The target is a putative restriction endonuclease domain-containing protein from an unclassified Streptomyces, or possibly one domain of it: MSAPMSYRPDVFRMILEVTSSNWADDTGTKVDAYARADVPVYVIADRHHDEVVIYTDPRAARYRLRRTFKRGTTLPLPDHLGVNIELSVDMLLD

The starting design is an 83-residue minibinder: MSLEEILEELIRAVESGRLQERIRDIRELFSTEDEEFYRYVFEDGGSILVYRRRGRLVIFPGRFPFTEEEIEANYRAARELLR

Backbone model:
């Protein structure tokens, strides 16, 4: 089933999710579903592995870029938000 | 960190990270036991939309300005994504 055509192509979305357990959660299935829906940015605050992962550039039902950020750093959000936002990785994981 | 704390951090980052922009208004558009939908309006008239449900946020970055039709469409899309 194709995604609904309820948005203009230039509408940007971001999903942010906080998780405490990877083995109890089918993260791979969610990641694929969000890429298939053309969600431009998907951020996971993974408390189980103590890291923040950002997925960007969805094409052909897969994200083409994946980056990982550790405590003591900041996560820059894409400027598609119309603002320059940096989130504390420590804040996301605590 | 609770989802409320994450949302507060995002709001603070928005307020502190932009030249000349300030939150002028925060409008709760819709709230139930399980969902919240907000519009944050900046001094220059731009806004972002934030939908929250069950530990997940969908953020629609600044479209200046959002029409009522765009707000409704984004709400429906966010609900579909996080159902």
């Amino acid at each position: 089933m194709s995604a609904p055509m309820s948005y203009r192509p230039d509408v940007f979305r971001m999903i942010l999710e906080v998780t405490s357990s990877n083995w109890a959660d089918d993260t791979g299935t969610k990641v694929d579903a969000y890429a298939r829906a053309d969600v431009p940015v998907y951020v996971i605050a993974d408390r189980h592995h103590d890291e923040v992962v950002i997925y960007t550039d969805p094409r052909a039902a897969r994200y083409r870029l994946r980056r990982t950020f550790k405590r003591g750093t900041t996560l820059p959000l894409p400027d598609h938000l119309g603002v320059n936002i940096e989130l504390s990785v420590d804040m996301l994981l605590d | 960190m609770s989802l409320e704390e994450i949302l507060e951090e995002l709001i603070r980052a928005v307020e502190s990270g932009r030249l000349q922009e300030r939150i002028r208004d925060i409008r709760e558009l819709f709230s139930t036991e399980d969902e919240e939908f907000y519009r944050y309006v900046f001094e220059d008239g731009g806004s972002i939309l934030v939908y929250r449900r069950r530990g997940r946020l969908v953020i629609f970055p600044g479209r200046f300005p959002f029409t009522e039709e765009e707000i409704e469409a984004n709400y429906r899309a966010a609900r579909e994504l996080l159902r």

The site on the target includes a strand running from F12 to V18, helical residues such as K30, Y34, M91 and L92, and a stretch rich in nonpolar side chains, among them L81, V83, I85 and L87. Its loops also supply the charges of D10, R47 and D94.

All structures and binding outcomes here are computed predictions about the interface, with no experiment behind them. Each step mutates the template, the best design so far, and is compared with it. Residues belong to the binder unless marked as the target's.

## Step 1: L81→W

L81→W, in the binder's second helix, is predicted to impair binding. Neither the starting design nor the tryptophan variant can be placed reliably on the target, so contacts cannot explain the difference. The starting design remains the template.

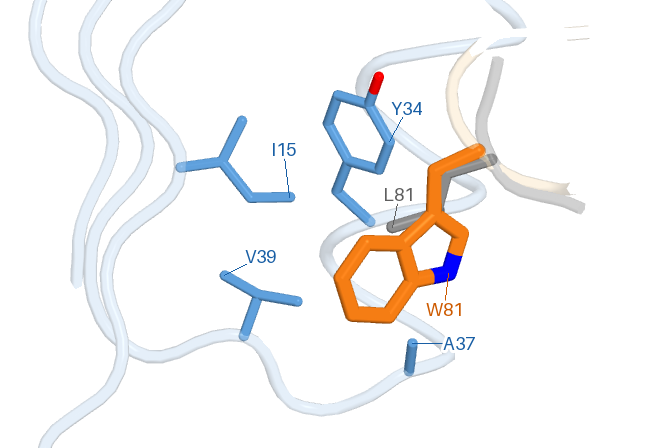
L81→W near target I15, Y34, A37 and V39, with the old binder laid onto the new pose, the old side chain gray, the new one orange and target residues blue. Each close-up shows one of several predicted models, with close polar atoms joined by dashes; the text follows the consensus of the predictions, so the two can differ.

## Step 2: G55→N

G55→N is predicted to improve binding greatly, and the variant becomes the template. The binder now has a defined pose, in which this loop residue pairs backbone to backbone with target V18 while its side chain also hydrogen-bonds to the V18 backbone. Glycine has no side chain to offer and is more flexible, so asparagine plausibly fastens the loop to the end of the target strand.

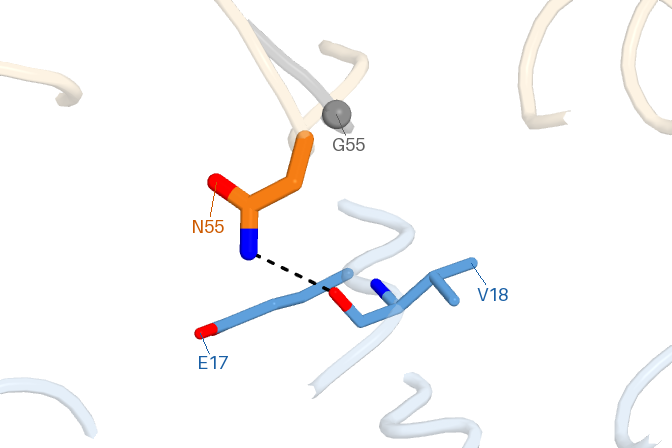
G55→N beside target E17 and V18.

## Step 3: E80→M

With E80→M, predicted binding is about the same. Neither glutamate nor methionine keeps a lasting contact with the target from this position in the second helix, so the added nonpolar surface appears to have no partner. E80 stays.

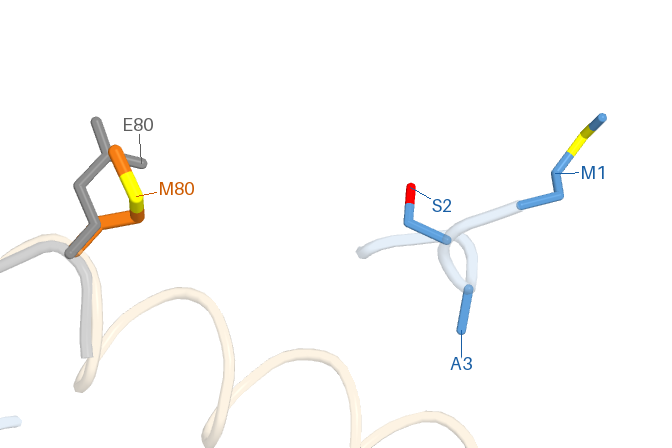
E80→M with target M1, S2 and A3.

## Step 4: V58→I

The mutation V58→I, in the binder's fourth strand, is predicted to impair binding and is dropped. Valine only grazes target M14 and I15, whereas isoleucine rests against target R13 and I15. The contacts do not explain the loss, but they show that closer packing need not mean a better prediction.

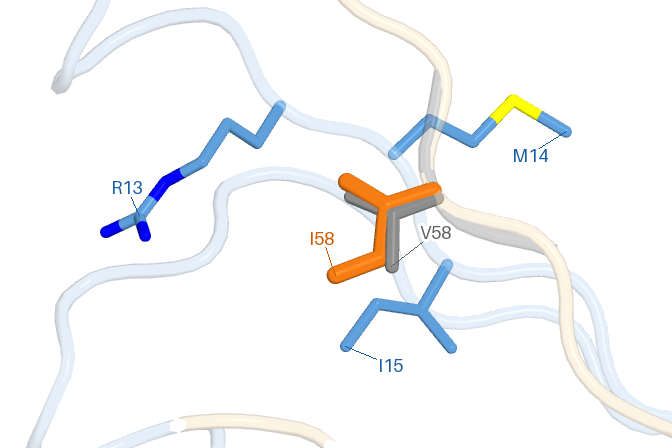
V58→I alongside target R13, M14 and I15.

## Step 5: V14→I

V14→I, in the first helix, is predicted to improve binding and is carried forward. Valine lies against target I85; isoleucine keeps that contact and reaches target L81 as well. Its extra carbon probably covers this nonpolar patch more fully.

The fourth strand adjusts too, and may contribute. V58 settles against target F12 and I15, and I59 forms a backbone hydrogen bond with target R13. Meanwhile L10, F60 and P61 lose their packing against target L87, R13 and F12, respectively.

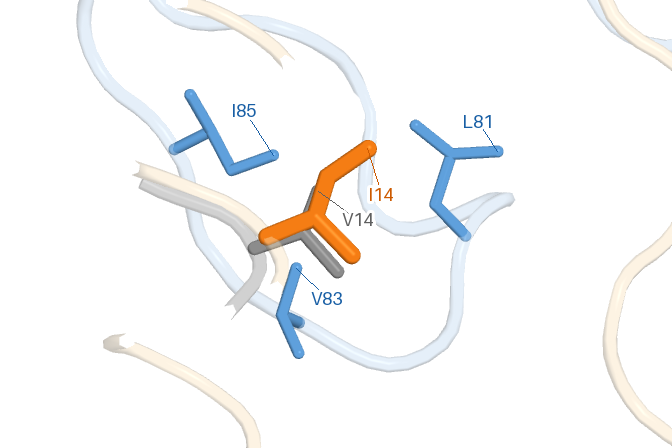
V14→I with target L81, V83 and I85.

## Step 6: L3→I

L3→I makes little difference to predicted binding. The side chain, early in the first helix, moves from target L16 to target V18, trading one nonpolar partner for another. L10 regains target L87, while V58 loses its packing against target I15 and I59 its backbone bond to target R13. The changes seem to balance, and the template keeps L3.

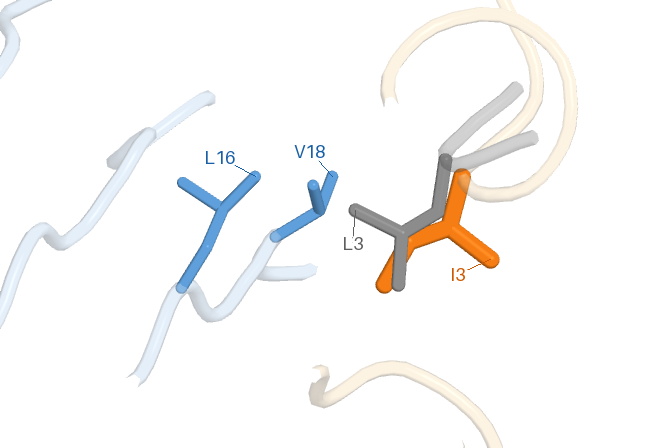
L3→I near target L16 and V18.

## Step 7: I6→R

I6→R is predicted to impair binding severely. In the template, isoleucine extends from the first helix to target L16 and L92, but arginine finds no stable partner. The pose shifts and, although F60 gains target R13, M1 loses its hydrogen bonds to target R47 and D94 and its packing against target M91. A charged group is probably ill suited to these leucines, and the disturbance seems to spread to the binder's N-terminus. I6 is retained.

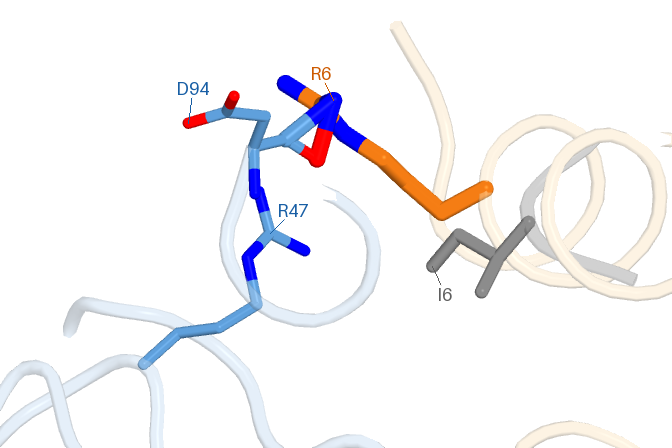
I6→R with target R47 and D94, the old binder laid onto the new pose.

## Step 8: L81→S

For L81→S, the prediction is a large impairment of binding, so leucine stays. In the current template it nestles against target F12, I15 and Y34, whereas the serine variant has no dependable placement. Serine is short and polar, and likely cannot cover this aromatic and aliphatic surface.

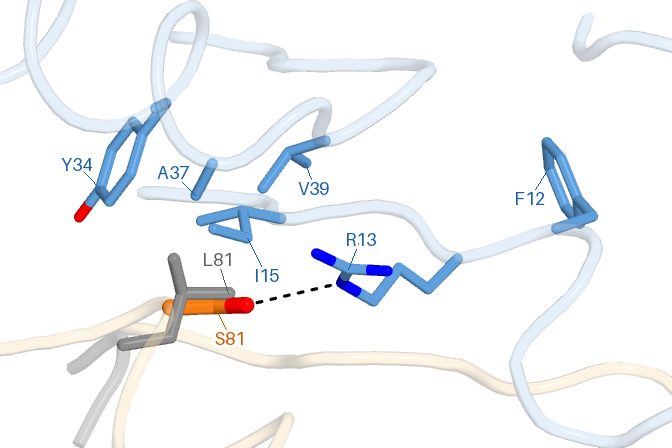
L81→S with target F12, R13, I15, Y34, A37 and V39.

## Step 9: I6→W

I6→W is predicted to impair binding greatly and is discarded. Tryptophan still meets target L16 and L92, but the binder moves. M1 loses its backbone bond to target D94, A13 leaves target I85 and V58 leaves target F12, while F60 and P61 pick up target R13 and F12. Nonpolar character alone appears insufficient at position 6: the bulky ring may fit only by displacing the binder.

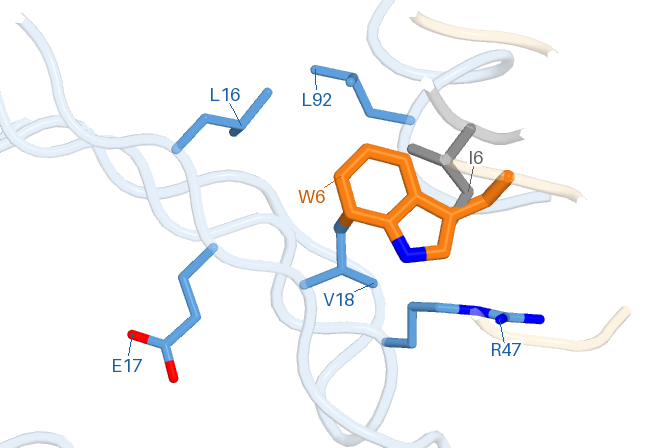
I6→W among target L16, E17, V18, R47 and L92, the old binder laid onto the new pose.

## Step 10: E9→I

E9→I is expected to impair binding, and the template keeps glutamate. Despite its charge, E9 in the first helix packs against target M91, whereas isoleucine only brushes target L87 and M91. The longer, more flexible glutamate may lay its methylene groups against the methionine in a way that a branched side chain cannot.

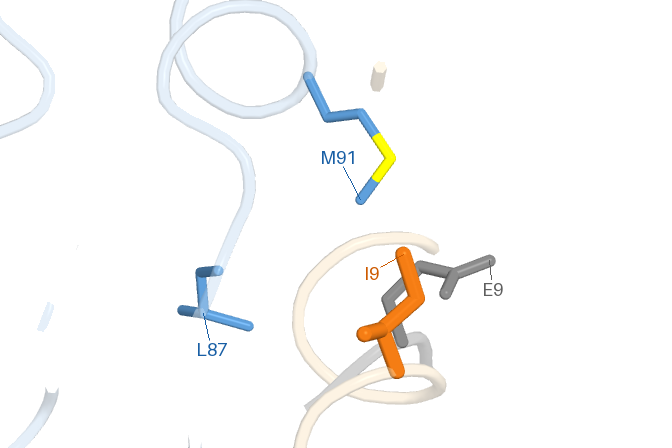
E9→I beside target L87 and M91.

## Step 11: N55→F

With N55→F, binding is predicted to be strongly impaired. The backbone pairing with target V18 survives, but phenylalanine cannot make the side-chain hydrogen bond of asparagine, which is a likely cause. V58 and I59 also lose contacts with target I15 and R13, and L10 gains target L87, though the same changes carry no evident cost in step 6. N55 stays.

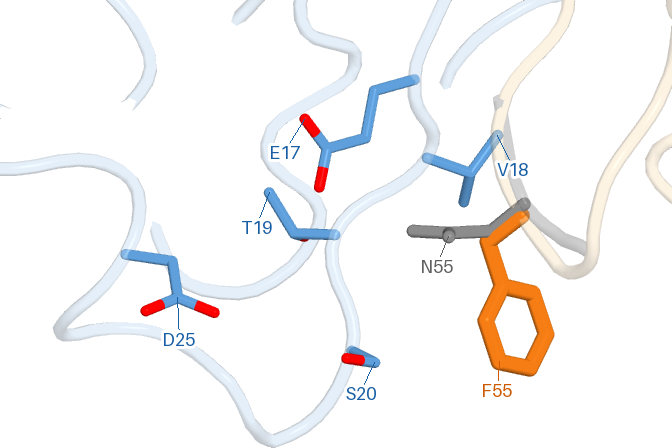
N55→F with target E17, V18, T19, S20 and D25.

## Step 12: M1→I/L81→M

Together, M1→I/L81→M are predicted to impair binding greatly, and neither is kept. At the N-terminus, isoleucine preserves the backbone hydrogen bond to target R47, but loses target M91 and merely packs against target D94 instead of pairing with its backbone. At position 81, methionine keeps target I15 and gains V39, while giving up the target's F12 and Y34 rings.

Elsewhere, I6 and L10 gain packing, and A13, I59 and E70 lose contacts. With both ends of the binder altered at once, the loss cannot be assigned to either mutation.

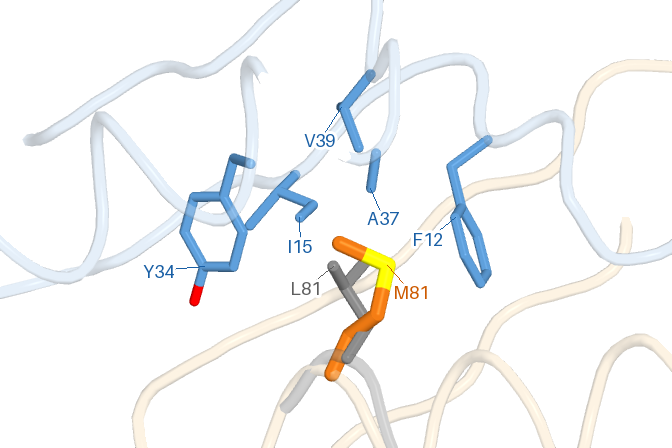
L81→M with target F12, I15, Y34, A37 and V39.

## Step 13: N55→L

N55→L is predicted to impair binding sharply and is set aside. Leucine keeps the backbone pairing with target V18 but lacks the side-chain bond. Contacts along the fourth strand also rearrange, and A13 leaves target I85. Since leucine is close to asparagine in size, the results for glycine, phenylalanine and leucine together suggest that the polar amide is what matters.

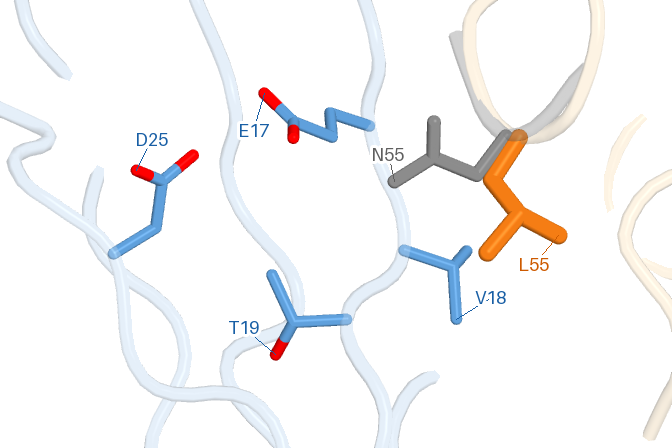
N55→L near target E17, V18, T19 and D25.

## Step 14: A77→L

A77→L leaves predicted binding essentially unchanged. Alanine in the second helix sits against target F12, while leucine only skims target R13. V58 and F60 lose target F12 and I59 its bond to target R13, but new packing by L10, F60 and P61 may compensate. The larger side chain brings no net gain, and A77 remains.

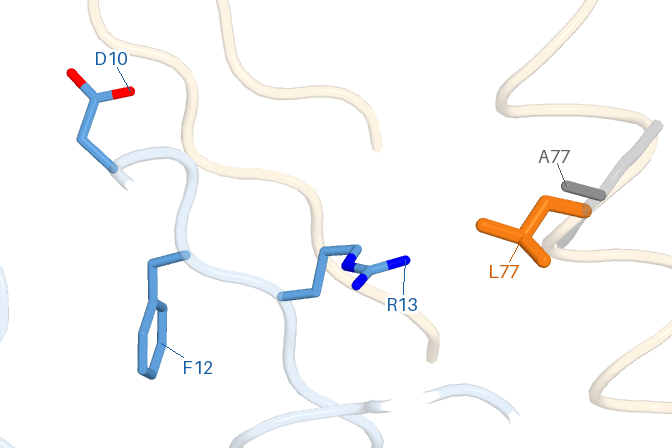
A77→L with target D10, F12 and R13.

## Step 15: L82→K

L82→K brings a large predicted impairment of binding. Leucine, at the end of the second helix, lies against target Y34; with lysine, the binder can no longer be positioned with confidence. As in step 8, this end of the helix seems to need nonpolar side chains, whether for the interface or for its own fold. The template is unchanged.

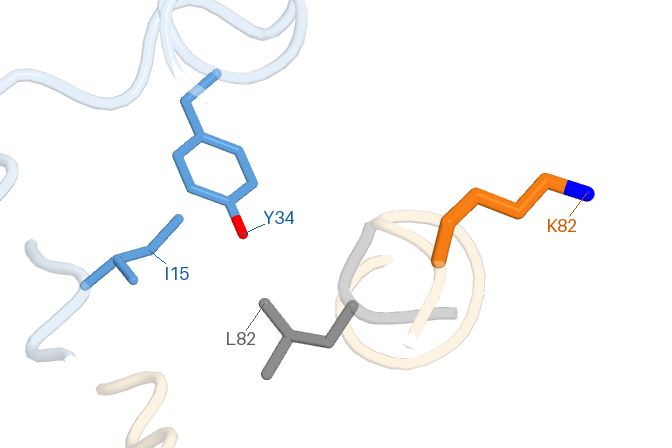
L82→K near target I15 and Y34, the variant laid onto the earlier design's pose.

## Step 16: I6→Y/E9→I

The pair I6→Y/E9→I is predicted to impair binding severely and is not adopted. Position 6 exchanges target L16 and L92 for target V18, and position 9 moves from target M91 to L92. In the shifted pose, M1 loses its hold on target R47, M91 and D94. The displacement resembles that with other large residues at position 6, but E9→I is unfavorable alone, so both may contribute.

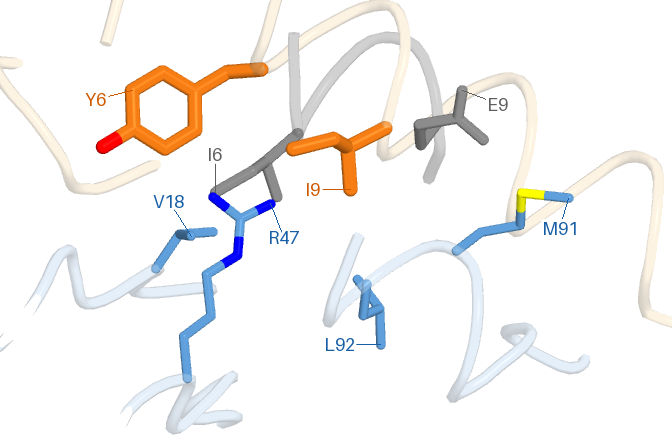
I6→Y/E9→I with target V18, R47, M91 and L92, the old binder laid onto the new pose.

## Step 17: P61→M

P61→M, in the fourth strand, is predicted to improve binding and enters the template. Proline rests against target V11 and R13. Methionine instead forms a backbone hydrogen bond with target F12 and packs against target F12 and V83. Proline has no backbone NH and fits regular strands poorly, so the gain may come from both better strand pairing and a longer nonpolar side chain.

The pose shifts as well. L10, F60 and F64 gain contacts with target L87, R13 and R8, respectively, while A13, V58 and I59 lose theirs with target I85, F12 and R13.

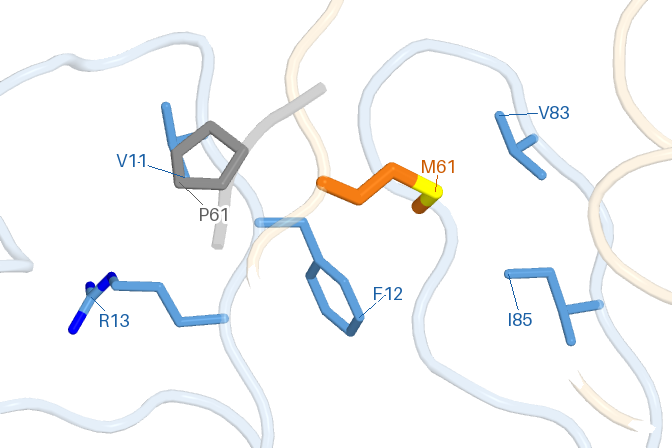
P61→M among target V11, F12, R13, V83 and I85.

## Step 18: I59→L/G62→R

With I59→L/G62→R, binding is predicted to improve, and both strand mutations are kept. Leucine preserves the backbone bond and packing that isoleucine makes with target M14, and also reaches target F12. G62 has only glancing contact with target R8, D10 and V11, whereas arginine forms a salt bridge with target D10 and lies along V11.

R63 gains a hydrogen bond to the backbone of target L81, and the binder's own L81 packs against target I15, while F64 and E70 lose their links to target R8. Fuller packing and charge pairing are both plausible reasons, but neither mutation is tested alone.

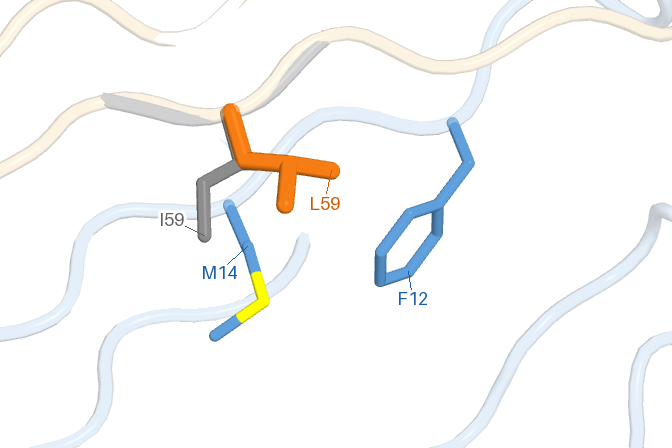
I59→L beside target F12 and M14.

## Step 19: N74→H/A77→E

N74→H/A77→E has no appreciable effect on predicted binding. Neither second-helix position contacts the target steadily in the template. Histidine now meets target M5 and glutamate forms a salt bridge with target R13, with further gains at I6, E70 and A73. However, L3 loses target L16 and the binder's L81 loses target Y34. Those losses, or the cost of stripping water from charged groups, may offset the new contacts. The template stands.

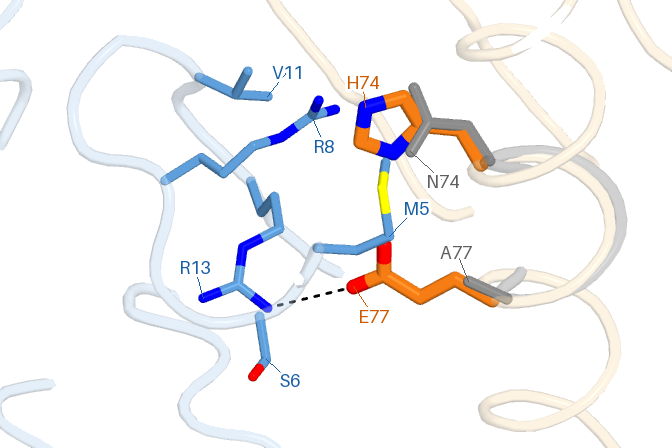
N74→H/A77→E with target M5, S6, R8, V11 and R13.

## The final design and what the target favors

The best design is the template from step 18: MSLEEILEELIRAIESGRLQERIRDIRELFSTEDEEFYRYVFEDGGSILVYRRRNRLVLFMRRFPFTEEEIEANYRAARELLR

It carries V14→I/G55→N/I59→L/P61→M/G62→R, has a confidently modelled interface and is predicted to bind far better than the start.

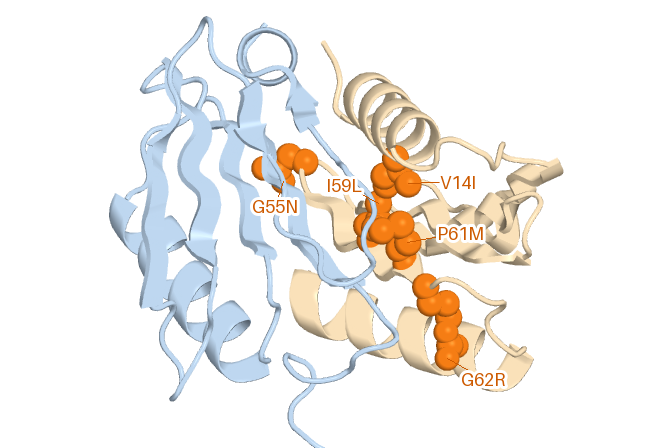
The whole final complex, with the target pale blue, the binder pale orange and the side chains that differ from the start as orange spheres.

The predictions favor a binder that pairs with the target strand, joining the backbones of N55, L57, L59 and M61 to target V18, L16, M14 and F12. Position 55 does best with asparagine, whose side chain also bonds to the target backbone. Positions 57, 59 and 61 supply nonpolar packing, with methionine preferred to proline at 61. Arginine at 62, favored together with L59, complements target D10, and valine is preferred to isoleucine at 58.

The helices cover the surrounding nonpolar surface. The first favors isoleucine at 6, against target M91 and L92, glutamate at 9, against target M91, and isoleucine at 14, against target I85; just before it, M1 holds target R47, M91 and D94. The second favors leucine at 81, against target I15, Y34 and V39, and leucine at 82. The substitutions tried at 3, 74, 77 and 80 offer little, even when they add salt bridges. The predictions argue most strongly against large or charged residues at 6, hydrophobic replacements for N55, and polar side chains at 81 or 82.